# Designing an antibody Fv against adenosylcobinamide kinase

The target is adenosylcobinamide kinase from Bacillaceae.

Target sequence: MHFVTGGAFNGKSNWVKDFYQLEDTPHLWISAYRGAELPAGIVEWEKKDVVVLEGMELWLKSMAGTSLDVREQWQTFLQAWKSWERGAEGRMLILIGSDITKGIVPIDAEERKWRDAAGWAFQDTAAAADQVDLVWYGIRQKLK

Starting Fv, numbered sequentially along each chain: VH: EVQLEQSGAELMKPGASVKISCKATGYRVFNQEIEWIKQRPGHSLEWIGEIHLRYGDTYYNEKVKGKVTFTADASSNTAYMQLSSLTSEDSAVYYCARRFKAIRYWGQGTTLTVSS VL: DIELTQSPATLSVTPGDSVSLSCRASQSVSDDLHWYQQKSHESPRLLIKYASELYSGIPSRFSGSGSGTDFTLSINSVETEDFGVYFCQQSGSLPYTFGGGTKLDIK

All structures and binding outcomes here are computational estimates, and none has been measured.

## Round 1

The starting Fv is the first template, the running best on which changes are made. It receives light Tyr50Ser + light Leu94Val. Tyr50, in CDR-L2, packs against target Arg86 and Asp130 and hydrogen-bonds to the latter. Leu94, in CDR-L3, rests on target Lys142 and Lys144.

The variant is predicted to bind worse, so the template stays. Val94 keeps both lysine contacts and adds target Leu143, whereas Ser50 holds nothing steadily. Losing the aromatic ring is the likelier cost.

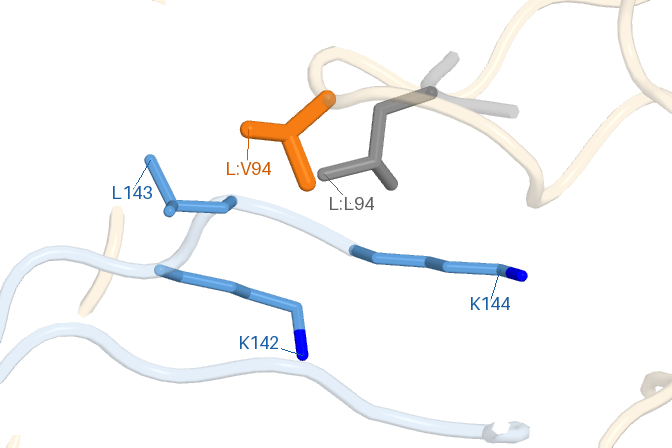
Light Leu94Val beside target Lys142, Leu143 and Lys144, with the old side chain gray, the new one orange and target residues blue. Each close-up shows one of several predicted models, with close polar atoms joined by dashes; some don't hold up in repeat predictions, and the text doesn't count them.

## Round 2

The changes are heavy Phe30Pro + heavy Phe100Asn. In CDR-H1, Phe30 lies against target Tyr20, Thr25, Val50 and Met92. In CDR-H3, Phe100 touches target Gly90 and Met92.

The modelled interaction gets stronger, and this pair enters the template. Pro30 retains Tyr20 and Met92, while Asn100 hydrogen-bonds to the backbone of target Glu89, whose side chain also gains a bond from light Tyr55. Proline may stiffen its loop and asparagine may suit the exposed backbone, but their contributions cannot be separated.

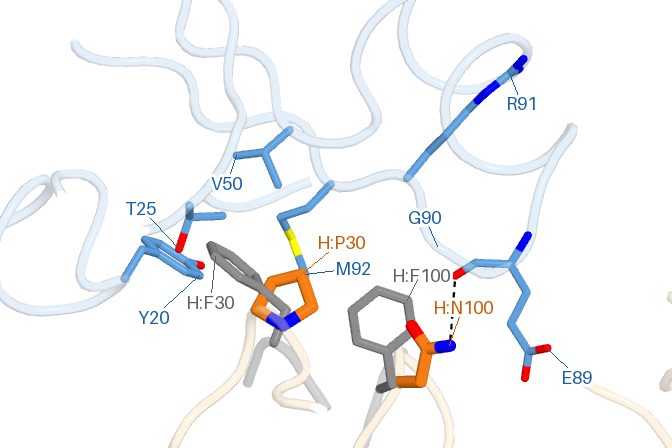
Heavy Phe30Pro + heavy Phe100Asn with target Tyr20, Thr25, Val50 and Glu89 through Met92.

## Round 3

Next comes heavy Glu33Tyr + light Tyr96Gln. Glu33, in CDR-H1, leans on target Phe19 and forms a salt bridge with target Arg140. Tyr96, in CDR-L3, only grazes target Asp130, Lys142 and Lys144.

The predicted effect is negative, and both changes are dropped. Tyr33 still meets Phe19 but cannot form a salt bridge, and Gln96 has no lasting contact. Heavy Asp57 takes up Arg140, apparently without making good the loss.

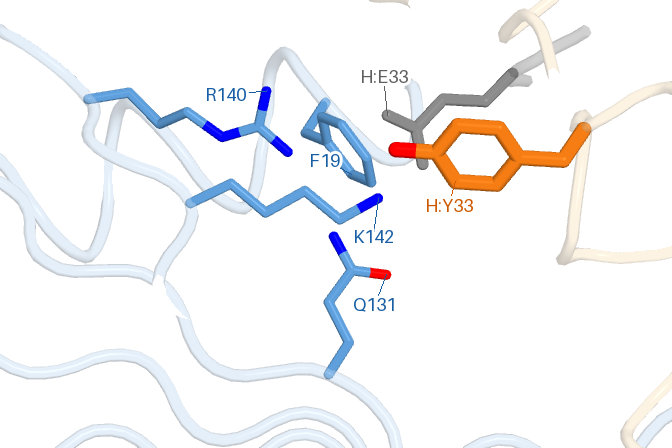
Heavy Glu33Tyr with target Phe19, Gln131, Arg140 and Lys142.

## Round 4

This round combines heavy Arg99Gly + light Gly92Gln. Arg99, in CDR-H3, hydrogen-bonds to target Gln131 but sits near the like charge of target Lys142. Gly92, in CDR-L3, brushes target Lys144.

The pair is predicted to destabilize the complex severely and is discarded. The variant cannot be placed reliably, so there are no new contacts to read. Arginine's bond and bulk may outweigh its repulsion, or glutamine may not fit where glycine does.

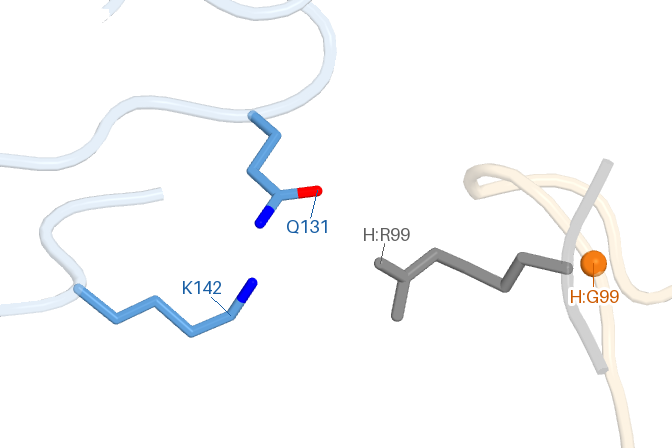
Heavy Arg99Gly overlaid on the template's pose, with target Gln131 and Lys142.

## Round 5

The template receives heavy Tyr59Leu + heavy Asn100Gly. Tyr59, in CDR-H2, lies against target Lys142, and Asn100 bonds to the backbone of target Glu89.

Predicted binding is far worse, and the template stands. The docking is again too uncertain to interpret. Plausibly, leucine supports the lysine less well than a flat ring, while glycine forfeits a side-chain bond and loosens CDR-H3.

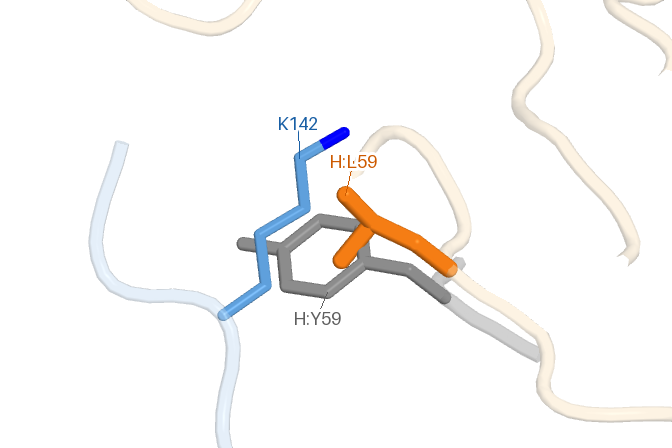
Heavy Tyr59Leu beside target Lys142.

## Round 6

Here the changes are heavy Glu33Asp + light Tyr96Leu. Glu33 engages target Phe19 and Arg140, while Tyr96 skims target Asp130, Lys142 and Lys144.

The modelled interaction gets much weaker, so neither is kept. Asp33, one carbon shorter, hardly reaches target Phe19, Gln131 or Arg140, and Leu96 makes no steady contact. Charge alone seems insufficient at position 33, although both rounds that alter it also remove light Tyr96.

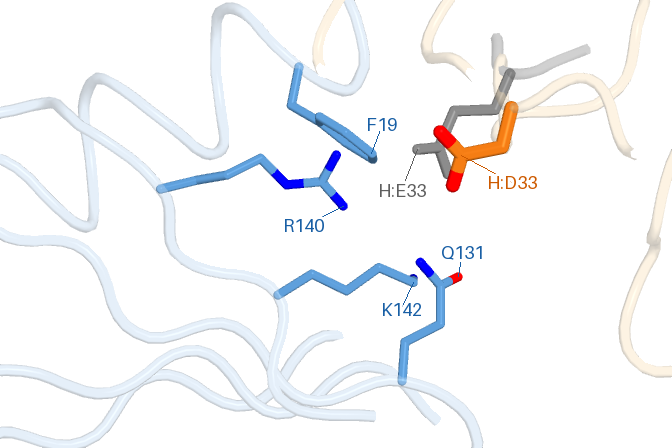
Heavy Glu33Asp with target Phe19, Gln131, Arg140 and Lys142.

## Round 7

The pair is heavy Asp57Tyr + heavy Arg99Thr. Asp57, in CDR-H2, has only faint contact with target Trp15 and Arg140. Arg99 supplies its hydrogen bond to target Gln131.

The predicted effect is strongly negative, leaving the template unchanged. Tyr57 finds target Phe19, but Thr99 holds nothing, and light Tyr55 lets go of target Glu89. Position 99 may need a long side chain, though removing an acid near Arg140 could also hurt.

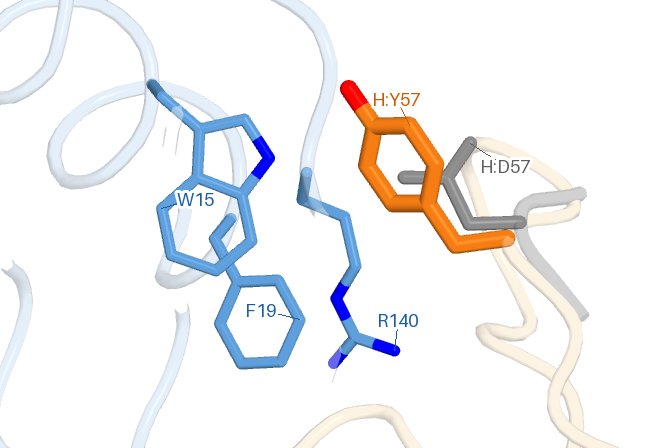
Heavy Asp57Tyr with target Trp15, Phe19 and Arg140.

## Round 8

Now the template takes heavy Pro30Gly + light Tyr50Leu. Pro30 sits against target Tyr20 and Met92, and Tyr50 spans target Arg86 and Asp130.

This variant is predicted to bind far worse and is set aside. Gly30 scarcely touches either partner, and Leu50 only grazes Asp130. Glycine offers no side chain for packing, and leucine has neither tyrosine's flat face nor its hydroxyl, so both sites probably suffer.

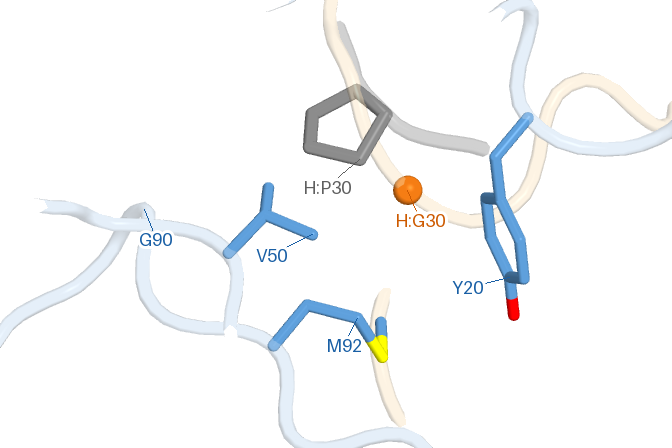
Heavy Pro30Gly with target Tyr20, Val50, Gly90 and Met92.

## Round 9

The changes are heavy Asn100Arg + light Asp31Tyr. Asn100 bonds to the backbone of target Glu89. Asp31, in CDR-L1, forms a salt bridge with target Arg86.

Together they are predicted to destabilize the complex greatly, and neither is carried forward. Arg100 bonds instead to the backbone of target Gly90, Tyr31 finds no stable partner, and light Tyr55 loses its bond to Glu89. The missing salt bridge is a plausible cause, though arginine may also disturb this loop.

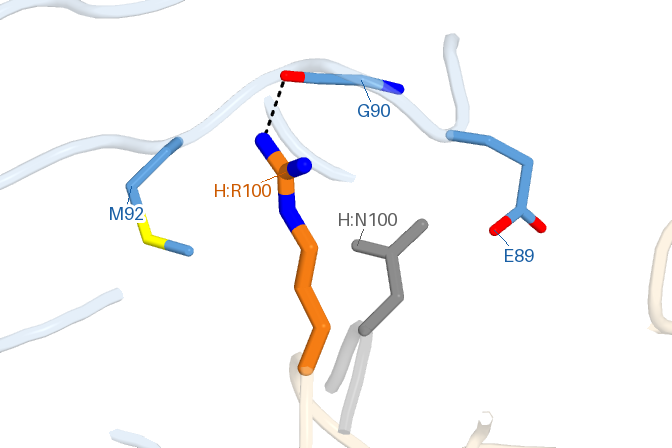
Heavy Asn100Arg with target Glu89, Gly90 and Met92.

## Round 10

This round brings heavy Arg28Tyr + heavy Arg54His. In the template, Arg28 of CDR-H1 merely brushes target Gln21, Asp24 and Thr25. Arg54 of CDR-H2 rests on Gln21.

The result is predicted to bind better and becomes the template. Tyr28 hydrogen-bonds to the backbone of target Tyr20 and packs against Thr25, while His54 preserves the Gln21 contact. Rings may settle here more readily than flexible arginines that lack a firm salt bridge.

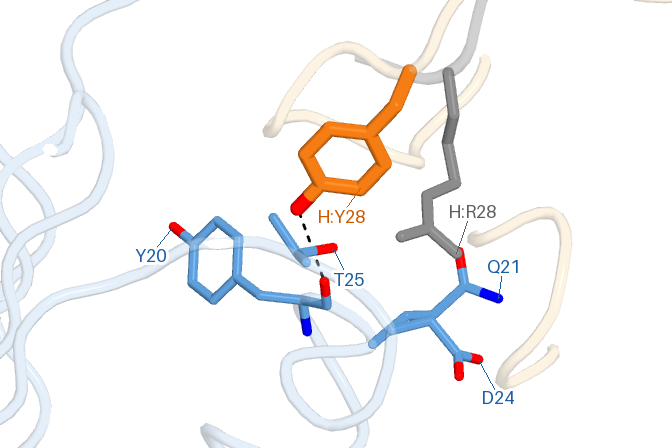
Heavy Arg28Tyr with target Tyr20, Gln21, Asp24 and Thr25.

## Round 11

Next is heavy Tyr105Lys + light Tyr50Gln. Tyr105, in CDR-H3, lightly touches target Glu89. Tyr50 packs against target Arg86 and Asp130 and bonds to Asp130.

The modelled interaction weakens sharply, and the template is retained. Lys105 forms no steady contact despite the nearby acid. Gln50 keeps the Asp130 bond but loses the packing. With the serine and leucine variants, this suggests that the ring matters, although each comes with a second change.

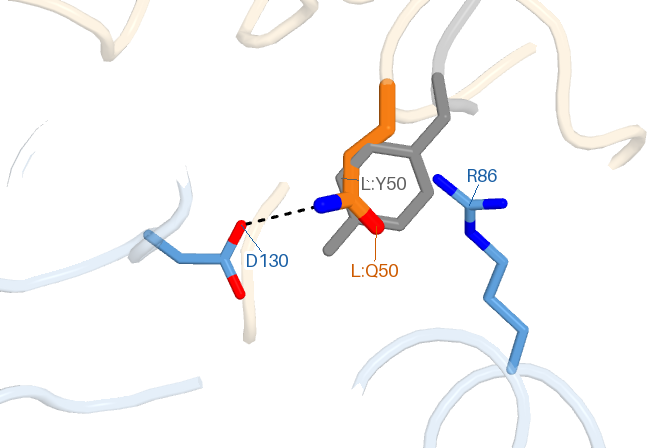
Light Tyr50Gln with target Arg86 and Asp130.

## Round 12

Both changes lie in CDR-H1: heavy Tyr28Thr + heavy Gln32Leu. Tyr28 contacts target Thr25 and the backbone of Tyr20, while Gln32 grazes target Phe19 and Gln21.

The predicted effect is negative, so the pair is dropped. Leu32 now packs against Gln21, but Thr28 loses both contacts. Threonine is probably too short to span the gap.

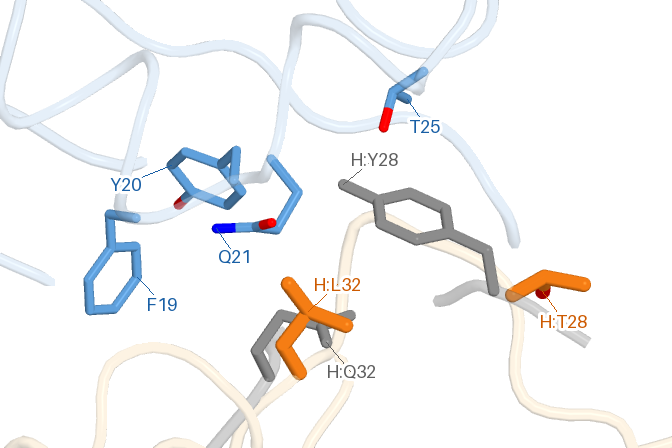
Heavy Tyr28Thr + heavy Gln32Leu with target Phe19, Tyr20, Gln21 and Thr25.

## Round 13

The template receives heavy Arg104Trp + light Asp32Gly. Arg104, in CDR-H3, now only skims target Glu89. Asp32, in CDR-L1, sits close to another negative charge, target Asp130.

The pair is predicted to stabilize the complex and joins the template. Neither new residue touches the target steadily, so contacts explain little directly, though relief of the repulsion at Asp130 is plausible. The surroundings also shift. Heavy Tyr27 bonds to Glu89, heavy Tyr55 bonds to target Trp15, heavy Pro30 trades target Tyr20 for Gly90, and heavy Tyr28 loses its grip.

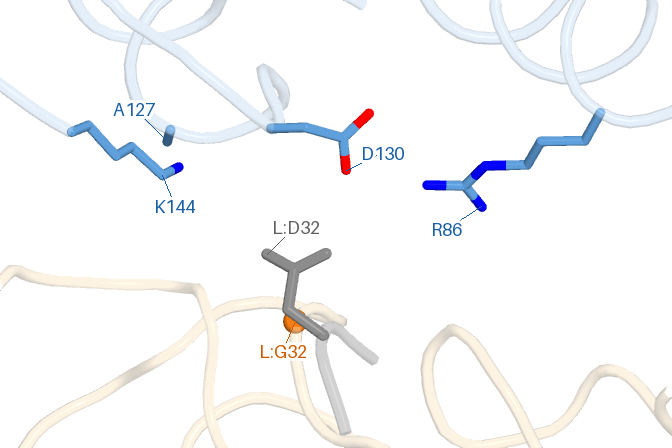
Light Asp32Gly with target Arg86, Ala127, Asp130 and Lys144.

## Round 14

The changes are heavy Pro30Phe + heavy His52Tyr. Pro30 rests on target Gly90 and Met92. His52, in CDR-H2, packs against target Phe19 and hydrogen-bonds to its backbone.

The variant is predicted to bind worse and is not kept. Phe30 adds target Tyr20 and Val50, but Tyr52 loses the backbone bond. Heavy Tyr27 and Tyr55 also lose their bonds to target Glu89 and Trp15. The larger rings may displace these well-placed polar contacts.

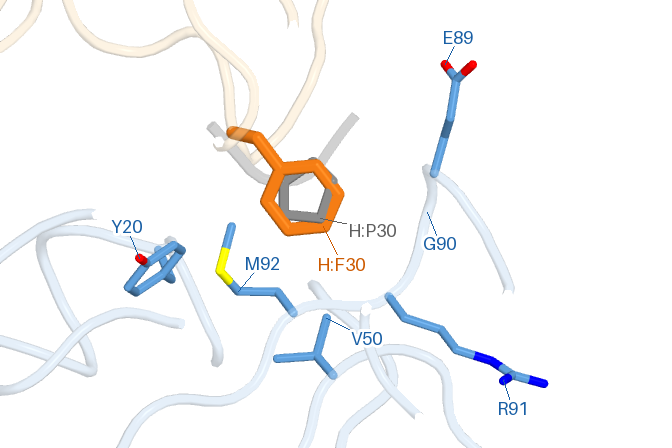
Heavy Pro30Phe with target Tyr20, Val50 and Glu89 through Met92.

## Round 15

Here the pair is heavy Tyr28Phe + heavy Tyr59Arg. Tyr28 now has just a slight contact with target Thr25, and Tyr59 lies against target Lys142.

The modelled interaction gets weaker, and the template stays. Phe28 grazes Thr25 as before. Arg59 still meets Lys142 but brings a positive charge near target Arg140, making repulsion the likelier explanation.

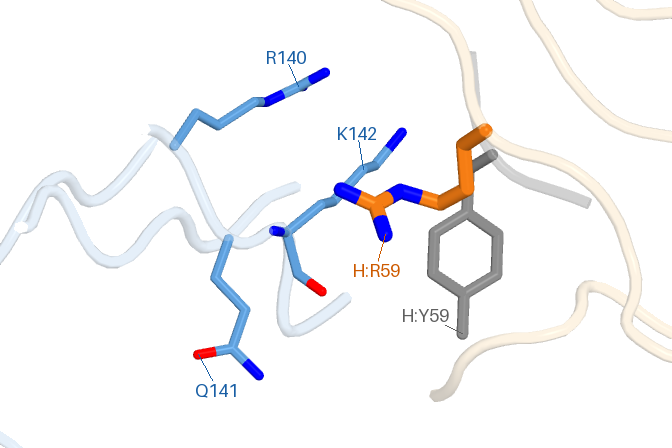
Heavy Tyr59Arg with target Arg140, Gln141 and Lys142.

## Round 16

This round combines heavy Arg99Gly + light Gly92Ala. Arg99 packs against target Gln131 near Lys142, and Gly92 brushes target Lys144.

The predicted effect is strongly negative, and both are discarded. No dependable model of the complex emerges. All three variants lacking Arg99 fare much worse, including one that retains Gly92, which points to the arginine without isolating it.

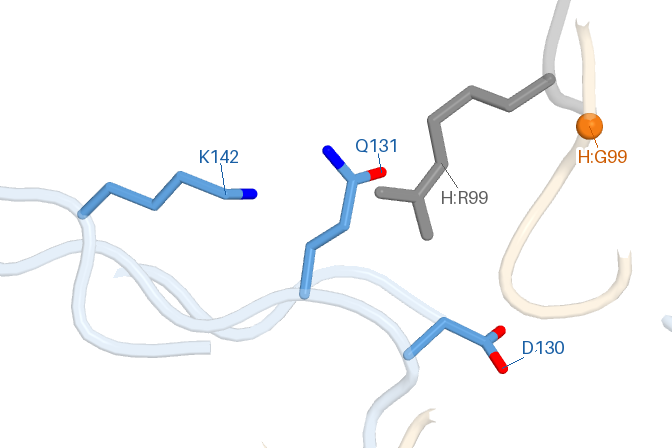
Heavy Arg99Gly superimposed on the template's pose, with target Asp130, Gln131 and Lys142.

## What this target wants from a binder

The best design is the template from round 13, predicted to bind far better than the start, with a confidently modelled interface. It carries heavy Arg28Tyr + Phe30Pro + Arg54His + Phe100Asn + Arg104Trp and light Asp32Gly.

Final sequence: VH: EVQLEQSGAELMKPGASVKISCKATGYYVPNQEIEWIKQRPGHSLEWIGEIHLHYGDTYYNEKVKGKVTFTADASSNTAYMQLSSLTSEDSAVYYCARRNKAIWYWGQGTTLTVSS VL: DIELTQSPATLSVTPGDSVSLSCRASQSVSDGLHWYQQKSHESPRLLIKYASELYSGIPSRFSGSGSGTDFTLSINSVETEDFGVYFCQQSGSLPYTFGGGTKLDIK

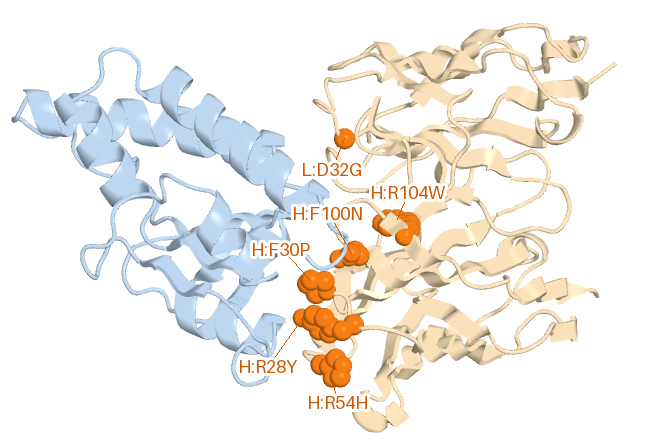
The whole final complex, with the target pale blue, the binder pale orange and side chains that differ from the start as orange spheres.

Since every round pairs two changes, preferences at single positions are inferences. Around target Trp15 through Gln21, the predictions favor rings that can both pack and hydrogen-bond: heavy His52, His54 and Tyr55. At the target's Glu89 to Met92 loop, they favor compact heavy Pro30 for packing, heavy Asn100 and Lys101 for backbone bonds, and tyrosines around Glu89.

Target Gln131 appears to want long side chains, heavy Glu33 and Arg99. The target's basic residues pair with acids: Arg140 with heavy Asp57, Lys142 with heavy Glu50, and Arg86 with light Asp31 and Glu53. Packing completes these sites, with light Tyr50 across Arg86 and Asp130, and heavy Tyr59 and light Leu94 against Lys142.

The predictions argue against shortening heavy Glu33 or Arg99, removing the rings of light Tyr50 or heavy Tyr59, and placing glycine at heavy 30 or 100. They also disfavor an acid at light 32 beside target Asp130, added positive charge near target Arg140, and extra bulk that costs hydrogen bonds.